The target is a Bacillus protein of the Activator of Hsp90 ATPase 1 family. Its site is mostly helical, with aromatic and aliphatic side chains alongside a loop carrying charged ones.

Target sequence: MIAEIRKLTDGYIVKFERQFPYTAEEVWSVLTENSSFINIDILECQLNSVLEFTWDKDRVRFEIHNEENGTLLLLKEYIHELTDHTPRDVAGWHICLNLFSFVLEGEEKEFSKDEWQQWFEIYKDKIHEVRG

The binder is a nanobody that starts as: EVQLQASGGGLVQPGGSLRLSCAASGITLNFYVMSWYRQAPGKQREVVATIDFFGYANYQDSVEGRFTISRDMAKNTVYLQMNSLKPEDTAVYFCNALYIFGIGDDYWGQGTQVTVSS

In silico complex, binder last:
């Protein structure tokens, strides 16, 4: 699912949405059992609900919302300024979320440079459009 | 400066074991896909094992069940435990780091030679 990218008063937001037929606890477990969050600056952590941390000069926020038949996972990146690195970050989060889906399903999926490159080109164009 | 220091190679008899290490400096392993590649003389470099952002390991069919990739975030090091070694495992082994937010430029370690011979 492609991210929504919007201009805000004081920057930009990139928002991903993913729906899963799993509990908030299951989604939270996959998100937080990854040791890649060691040595990051946590801004907010609410069990089974919110994980927010710094990302260079920006911030990234995961939100888990209960729904009737599962959960909605939001990934929000709040960006102060668009840079040449922005579409790389957005493509990286897109692929990260796709891999997240495979982990929840108990399936194996290898990271693909080709897939990343395809999403990078898409987000490069999308970021260019948002700049005006 | 990013450096990946691969070590642990050597000469071993068929059926033996070796443990390769790849110590990283200039980066932390956060948000990197770490891989071991190998290259036999006259052949193309091929991926052997990968450990992704979530800690999931993937293996080339020929090594699955015999090799185990792992990482130690506190030591900033990736390992390849190689069991039941066969002559066809003889190669130079390279570690590789790919930042999931990069544009395809990998970091490569210098190779370590593994020789499996009776």
């Amino acid at each position: 699912m492609i991210a929504e990218i919007r201009k805000l008063t004081d920057g930009y937001i990139v928002k991903f949405e993913r729906q899963f037929p799993y509990t908030a606890e299951e989604v939270w477990s996959v998100l937080t059992e990854n040791s890649s969050f060691i040595n990051i600056d946590i801004l907010e952590c609410q069990l089974n609900s919110v994980l927010e941390f710094t990302w260079d000069k920006d911030r990234v926020r995961f939100e888990i919302h209960n729904e009737e038949n599962g959960t909605l996972l939001l990934l929000k990146e709040y960006i102060h300024e668009l840079t040449d690195h922005t579409p790389r970050d957005v493509a990286g989060w897109h692929i990260c979320l796709n891999l997240f889906s495979f982990v929840l399903e108990g399936e194996e999926k290898e990271f693909s440079k080709d897939e990343w490159q395809q999403w990078f080109e898409i987000y490069k164009d999308k970021i260019h459009e948002v700049r005006g | 400066e990013v450096q990946l220091q691969a070590s642990g190679g050597g000469l071993v008899q068929p059926g033996g074991s070796l443990r390769l290490s790849c110590a990283a400096s200039g980066i932390t392993l956060n948000f990197y896909v770490m891989s071991w590649y190998r290259q036999a003389p006259g052949k193309q470099r091929e991926v052997v094992a990968t450990i992704d952002f979530f800690g999931y390991a993937n293996y080339q069919d020929s090594v699955e069940g015999r090799f185990t990739i792992s990482r130690d975030m506190a030591k900033n090091t990736v390992y390849l435990q190689m069991n039941s070694l066969k002559p066809e495992d003889t190669a130079v082994y390279f570690c590789n780091a790919l930042y999931i937010f990069g544009i395809g430029d990998d970091y490569w370690g210098q190779g370590t030679q593994v020789t499996v011979s009776s």

Residues are numbered sequentially along each chain, not by an antibody scheme, and all edits are in the binder. Every structure and binding effect here is computed, not measured.

## Position 103

Binder Ile103, in CDR3, rests against target Trp116. What is the predicted binding outcome of changing isoleucine 103 to leucine?

No meaningful shift, so the starting sequence remains the working design. Leucine keeps target Trp116 and adds Phe120, but these similar side chains appear interchangeable.

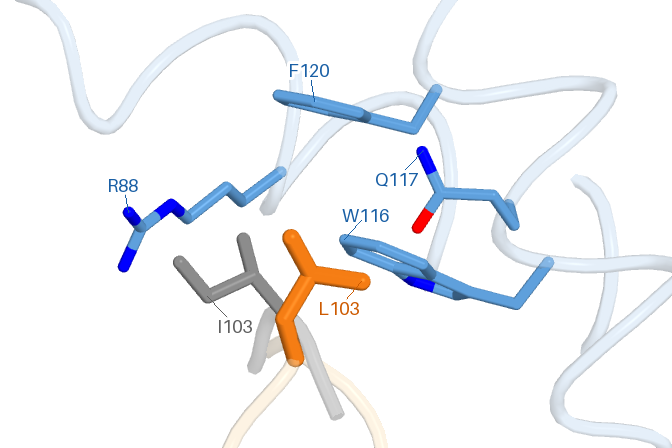
Isoleucine 103 to leucine, with the old side chain gray, the new one orange, and target Arg88, Trp116, Gln117 and Phe120 blue. Here and below, any dashes link polar atoms that lie close in one sampled model; the text counts only contacts that most of the models share.

## Position 54

In CDR2, Phe54 contacts target Asn34, Cys96, Leu99, Phe100 and Val103. Is the phenylalanine 54 to lysine mutant expected to bind worse?

Yes, far worse, and it is discarded. No reliable pose emerges, but this largely hydrophobic patch probably accommodates a charge poorly.

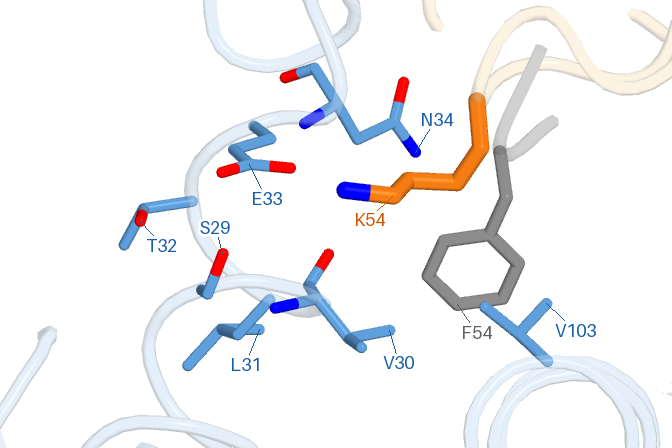
Phenylalanine 54 to lysine, overlaid on the earlier pose near target Val30, Asn34 and Val103.

## Positions 31 and 106

Phe31 in CDR1 touches target Phe37, Trp55 and Trp93, while Asp106 in CDR3 forms a salt bridge with target Lys113. Briefly, what do phenylalanine 31 to tyrosine and aspartate 106 to alanine do to predicted binding?

They impair it severely and are dropped. The pose is uncertain; a hydroxyl among aromatic rings, the loss of the bridging charge, or both could be responsible.

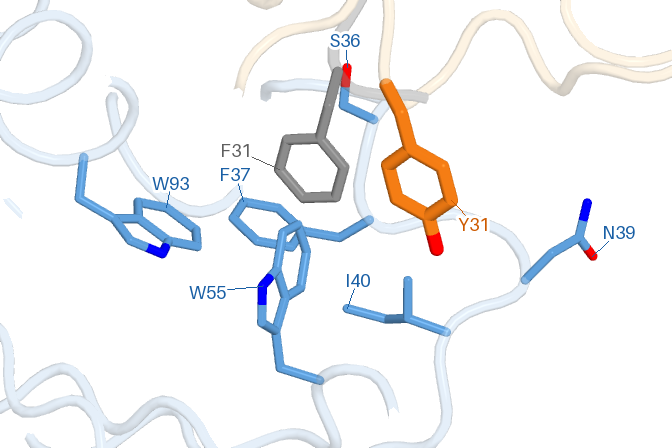
Phenylalanine 31 to tyrosine, overlaid on the earlier pose near target Phe37, Trp55 and Trp93.

## Positions 33 and 52

Val33 in CDR1 lies against target Phe111, and Asp52 in CDR2 grazes target Lys109. If built, would a mutant with valine 33 to threonine and aspartate 52 to alanine beat the working design?

Probably not; it is predicted to fall far short and cannot be placed reliably. Threonine may be too polar for the target's ring, though removing the aspartate could matter as much.

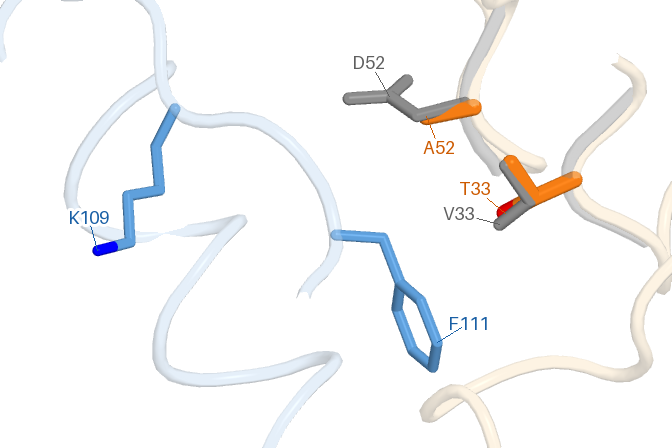
Valine 33 to threonine and aspartate 52 to alanine, overlaid on the earlier pose near target Lys109 and Phe111.

## Position 101

Phe101 in CDR3 nestles among target Trp55, Asp89, Gly92 and Trp93. What is the modelled binding outcome of phenylalanine 101 to methionine?

A reduction, so phenylalanine stays. The new contacts are uncertain, but a flexible chain plausibly fits the two tryptophans less well than a flat ring.

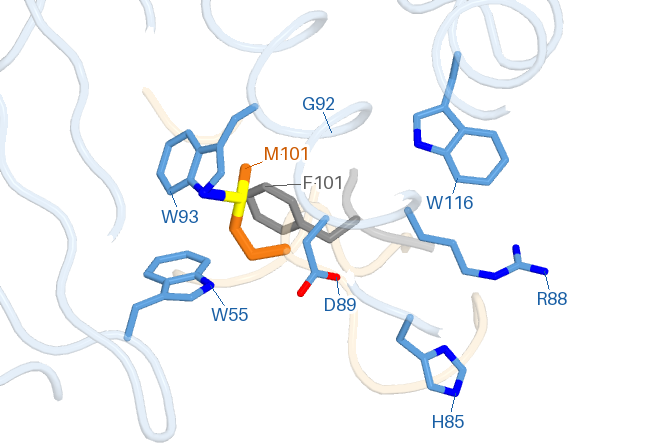
Phenylalanine 101 to methionine, with target Trp55, Asp89, Gly92 and Trp93.

## Positions 54 and 102

Binder Phe54 occupies its hydrophobic patch, while Gly102 in CDR3 only brushes target Arg88 and Trp116. Are phenylalanine 54 to leucine and glycine 102 to arginine predicted to weaken binding?

No, it stays about equal, and neither edit is kept. Leucine retains target Asn34, Leu99 and Phe100, and arginine reaches target His85. Hydrophobicity may matter more than aromaticity at 54, although the arginine could be masking a loss.

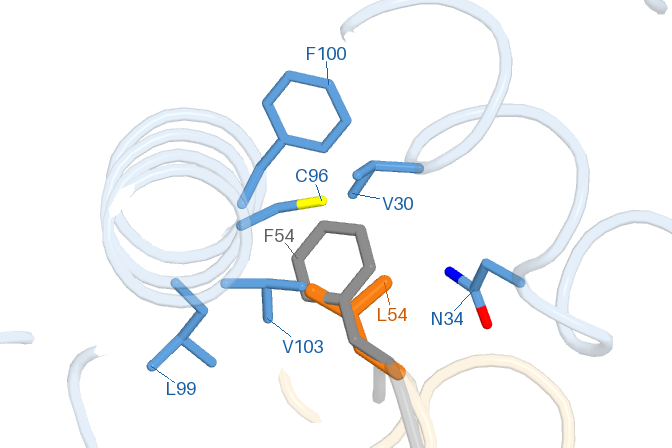
Phenylalanine 54 to leucine, with target Asn34, Cys96, Leu99, Phe100 and Val103.

## Position 58

Asn58 in CDR2 leans on target Glu110. Would an asparagine 58 to leucine mutant bind better than the working design?

Probably not; they are predicted to be even, so asparagine remains. Leucine touches target Glu108 as well as Glu110, but a nonpolar group presumably gains little from charged neighbours.

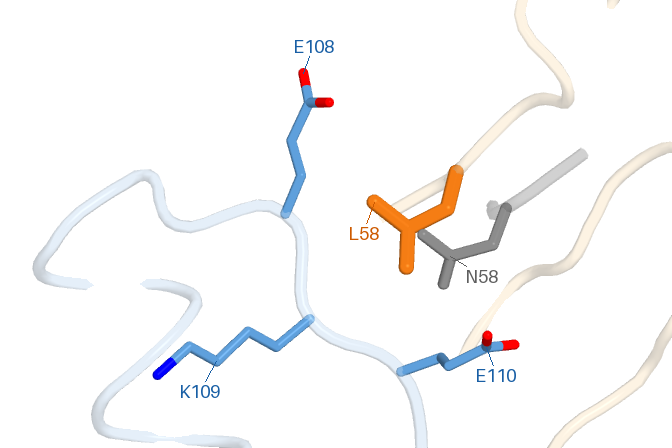
Asparagine 58 to leucine, with target Glu108, Lys109 and Glu110.

## Positions 32 and 106

Tyr32 in CDR1 has no lasting target contact, and binder Asp106 pairs with target Lys113. What binding outcome is computed for tyrosine 32 to aspartate with aspartate 106 to glutamate?

An improvement, and both enter the working design. Binder Asp32 also lacks a steady partner, while Glu106 preserves the salt bridge. Glutamate's longer reach may ease that pairing, but neither edit can be credited alone.

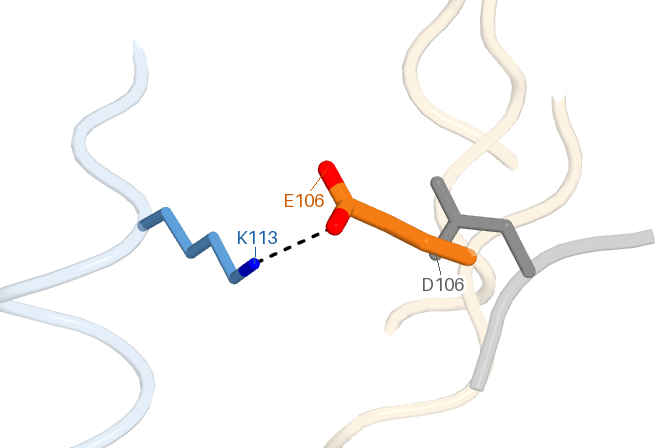
Aspartate 106 to glutamate, with target Lys113.

## Positions 56 and 58

Tyr56 in CDR2 touches target Val103 and Glu107, hydrogen bonding to the latter's backbone, and binder Asn58 meets target Glu110. Is a mutant with tyrosine 56 to threonine and asparagine 58 to serine expected to bind worse?

No, better, and both are carried forward. Threonine only skims target Val103 and Lys109, while serine gains a hydrogen bond to target Glu110. Binder Glu64 also no longer sits near target Glu108. The new bond and reduced repulsion may together outweigh the tyrosine's lost contacts.

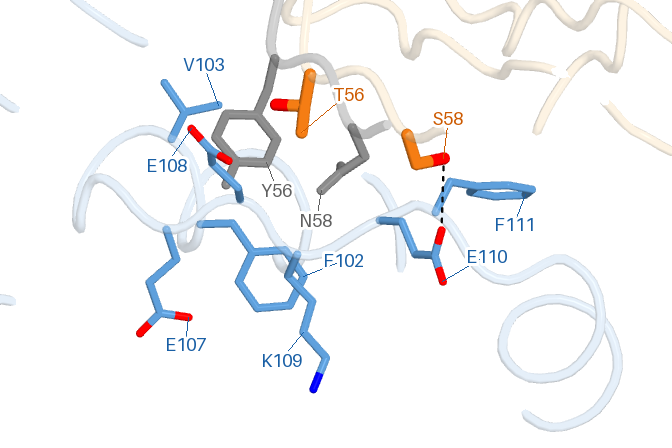
Tyrosine 56 to threonine and asparagine 58 to serine, with target Val103, Glu107, Glu108, Lys109 and Glu110.

## Positions 33 and 101

Binder Val33 meets target Phe111, and binder Phe101 sits against target Trp55, Asp89, Gly92 and Trp93. In short, how do valine 33 to lysine and phenylalanine 101 to threonine affect predicted binding?

They impair it greatly and are rejected. There is no dependable pose, but both edits offer polar groups to aromatic partners, probably sacrificing hydrophobic packing.

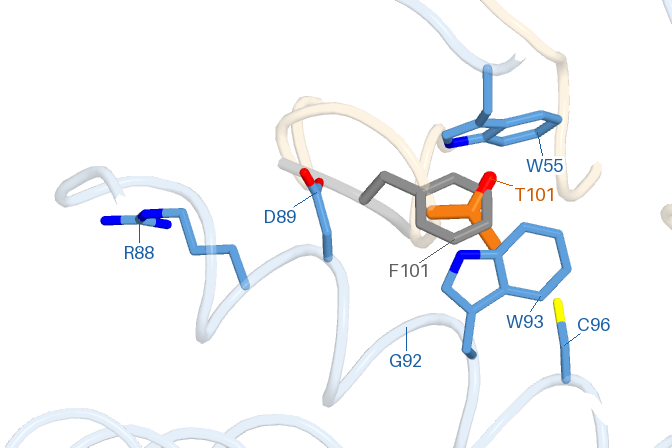
Phenylalanine 101 to threonine, with target Trp55, Asp89, Gly92 and Trp93.

## Positions 58 and 101

Binder Ser58 hydrogen bonds to target Glu110, and binder Phe101 adjoins target Trp55 and Trp93. Would serine 58 to glycine with phenylalanine 101 to histidine beat the working design?

Probably not; the mutant is predicted to fall short. Histidine keeps phenylalanine's partners and adds a hydrogen bond to target Asp89, while glycine loses the bond to target Glu110. That loss, or the more polar ring, may explain the decline.

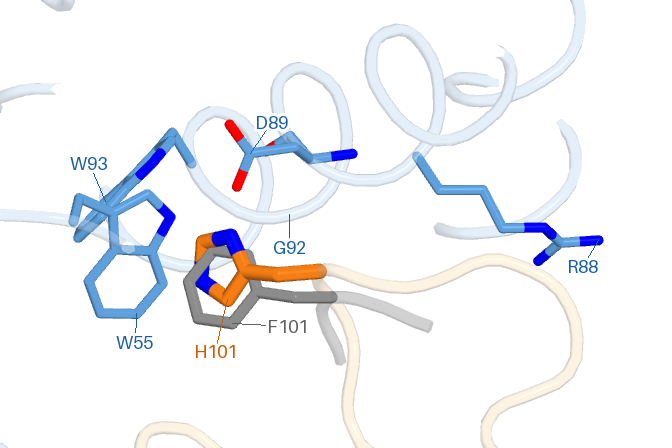
Phenylalanine 101 to histidine, with target Trp55, Asp89, Gly92 and Trp93.

## Position 103 again

Binder Ile103 now contacts target Trp116 and Phe120. What is the predicted binding outcome of isoleucine 103 to threonine?

An improvement, which joins the working design. Threonine touches target His85 instead. Binder Ile100 trades target Cys96 for Phe111 and Trp116, and the backbone of binder Gly102 hydrogen bonds to target Asp89. The smaller, polar residue seems to let CDR3 settle more favorably.

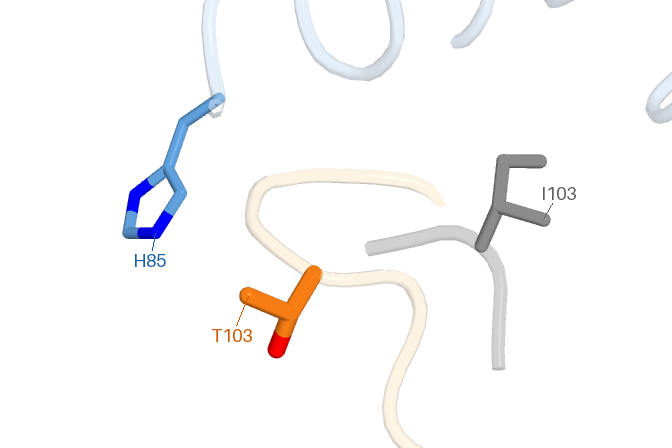
Isoleucine 103 to threonine near target His85, with the old binder overlaid on the new pose.

## Positions 53 and 57

In CDR2, Phe53 presses against target Cys96 and Leu99 and makes backbone hydrogen bonds to target Asn34 and Ser36; binder Ala57 has no stable contact. Are phenylalanine 53 to leucine and alanine 57 to threonine expected to weaken binding?

Yes, greatly, so neither is kept. Leucine makes only glancing contacts and the backbone bonds disappear, while threonine finds no steady partner. The ring may brace this stretch against the target, though an effect from position 57 cannot be excluded.

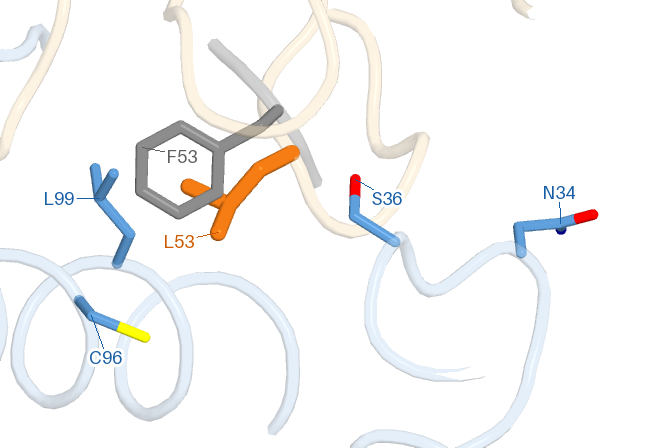
Phenylalanine 53 to leucine, with target Asn34, Ser36, Cys96 and Leu99.

## Positions 55 and 99

Gly55 in CDR2 lacks a consistent contact, and Tyr99 in CDR3 grazes target Trp55 and Trp116. Briefly, what do glycine 55 to asparagine and tyrosine 99 to glutamine do to modelled binding?

They have no real effect, and the working design stands. Asparagine just brushes target Asn34 and glutamine target Trp116, suggesting that both positions are peripheral.

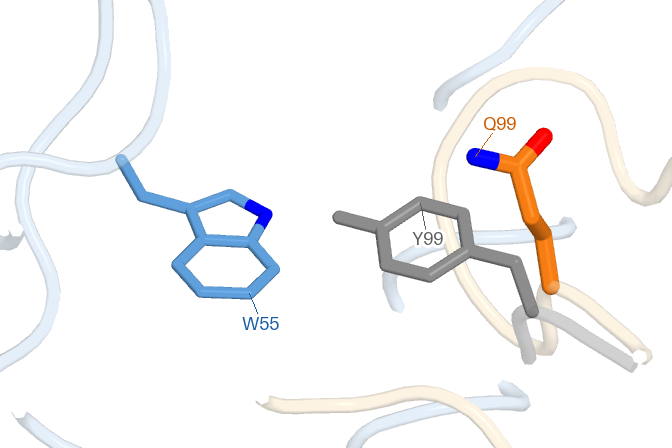
Tyrosine 99 to glutamine, with target Trp55.

## Positions 98 and 106

Leu98 in CDR3 contacts target Phe111, Lys113 and Trp116, and binder Glu106 pairs with the same lysine. If built, would a mutant with leucine 98 to proline and glutamate 106 to alanine outdo the working design?

Probably not; it is predicted to fall far behind. Proline loses leucine's partners and scarcely reaches target Arg88, and the salt bridge is gone. Lost packing, a distorted backbone and the missing charge could each contribute.

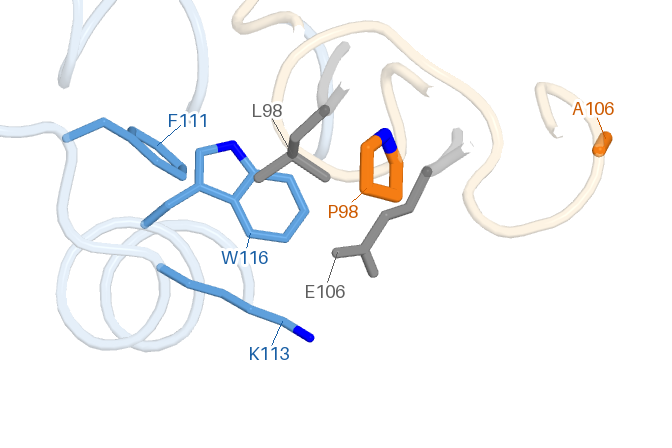
Leucine 98 to proline and glutamate 106 to alanine, with target Phe111, Lys113 and Trp116.

## What the predictions favor

The best design is: EVQLQASGGGLVQPGGSLRLSCAASGITLNFDVMSWYRQAPGKQREVVATIDFFGTASYQDSVEGRFTISRDMAKNTVYLQMNSLKPEDTAVYFCNALYIFGTGDEYWGQGTQVTVSS

It carries tyrosine 32 to aspartate, tyrosine 56 to threonine, asparagine 58 to serine, isoleucine 103 to threonine and aspartate 106 to glutamate. It is predicted to bind far better than the start, with a confidently modelled interface.

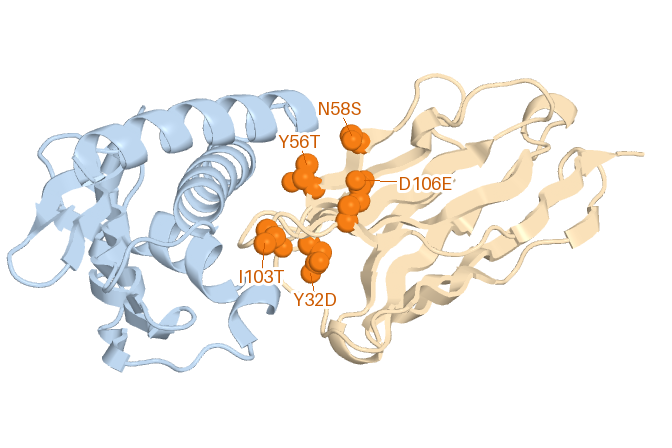
The whole final complex, with the target pale blue, the binder pale orange and side chains that differ from the start as orange spheres.

The predictions favor a hydrophobic core on the binder: Phe31 and Phe101 against the aromatic cluster around target Trp55, Phe53 and a large nonpolar residue at 54 near target Leu99, and Val33, Leu98 and Ile100 around target Phe111. At the edges, they favor an acidic residue at 106 for target Lys113, threonine at 103, and Thr56 together with Ser58, which hydrogen bonds to target Glu110.

They disfavor lysine at binder position 54 and replacing the phenyl ring at 101. Paired edits, which are less conclusive, also argue against polar residues at 31 or 33, leucine at 53, proline at 98, and removing the acidic side chains at 52 or 106.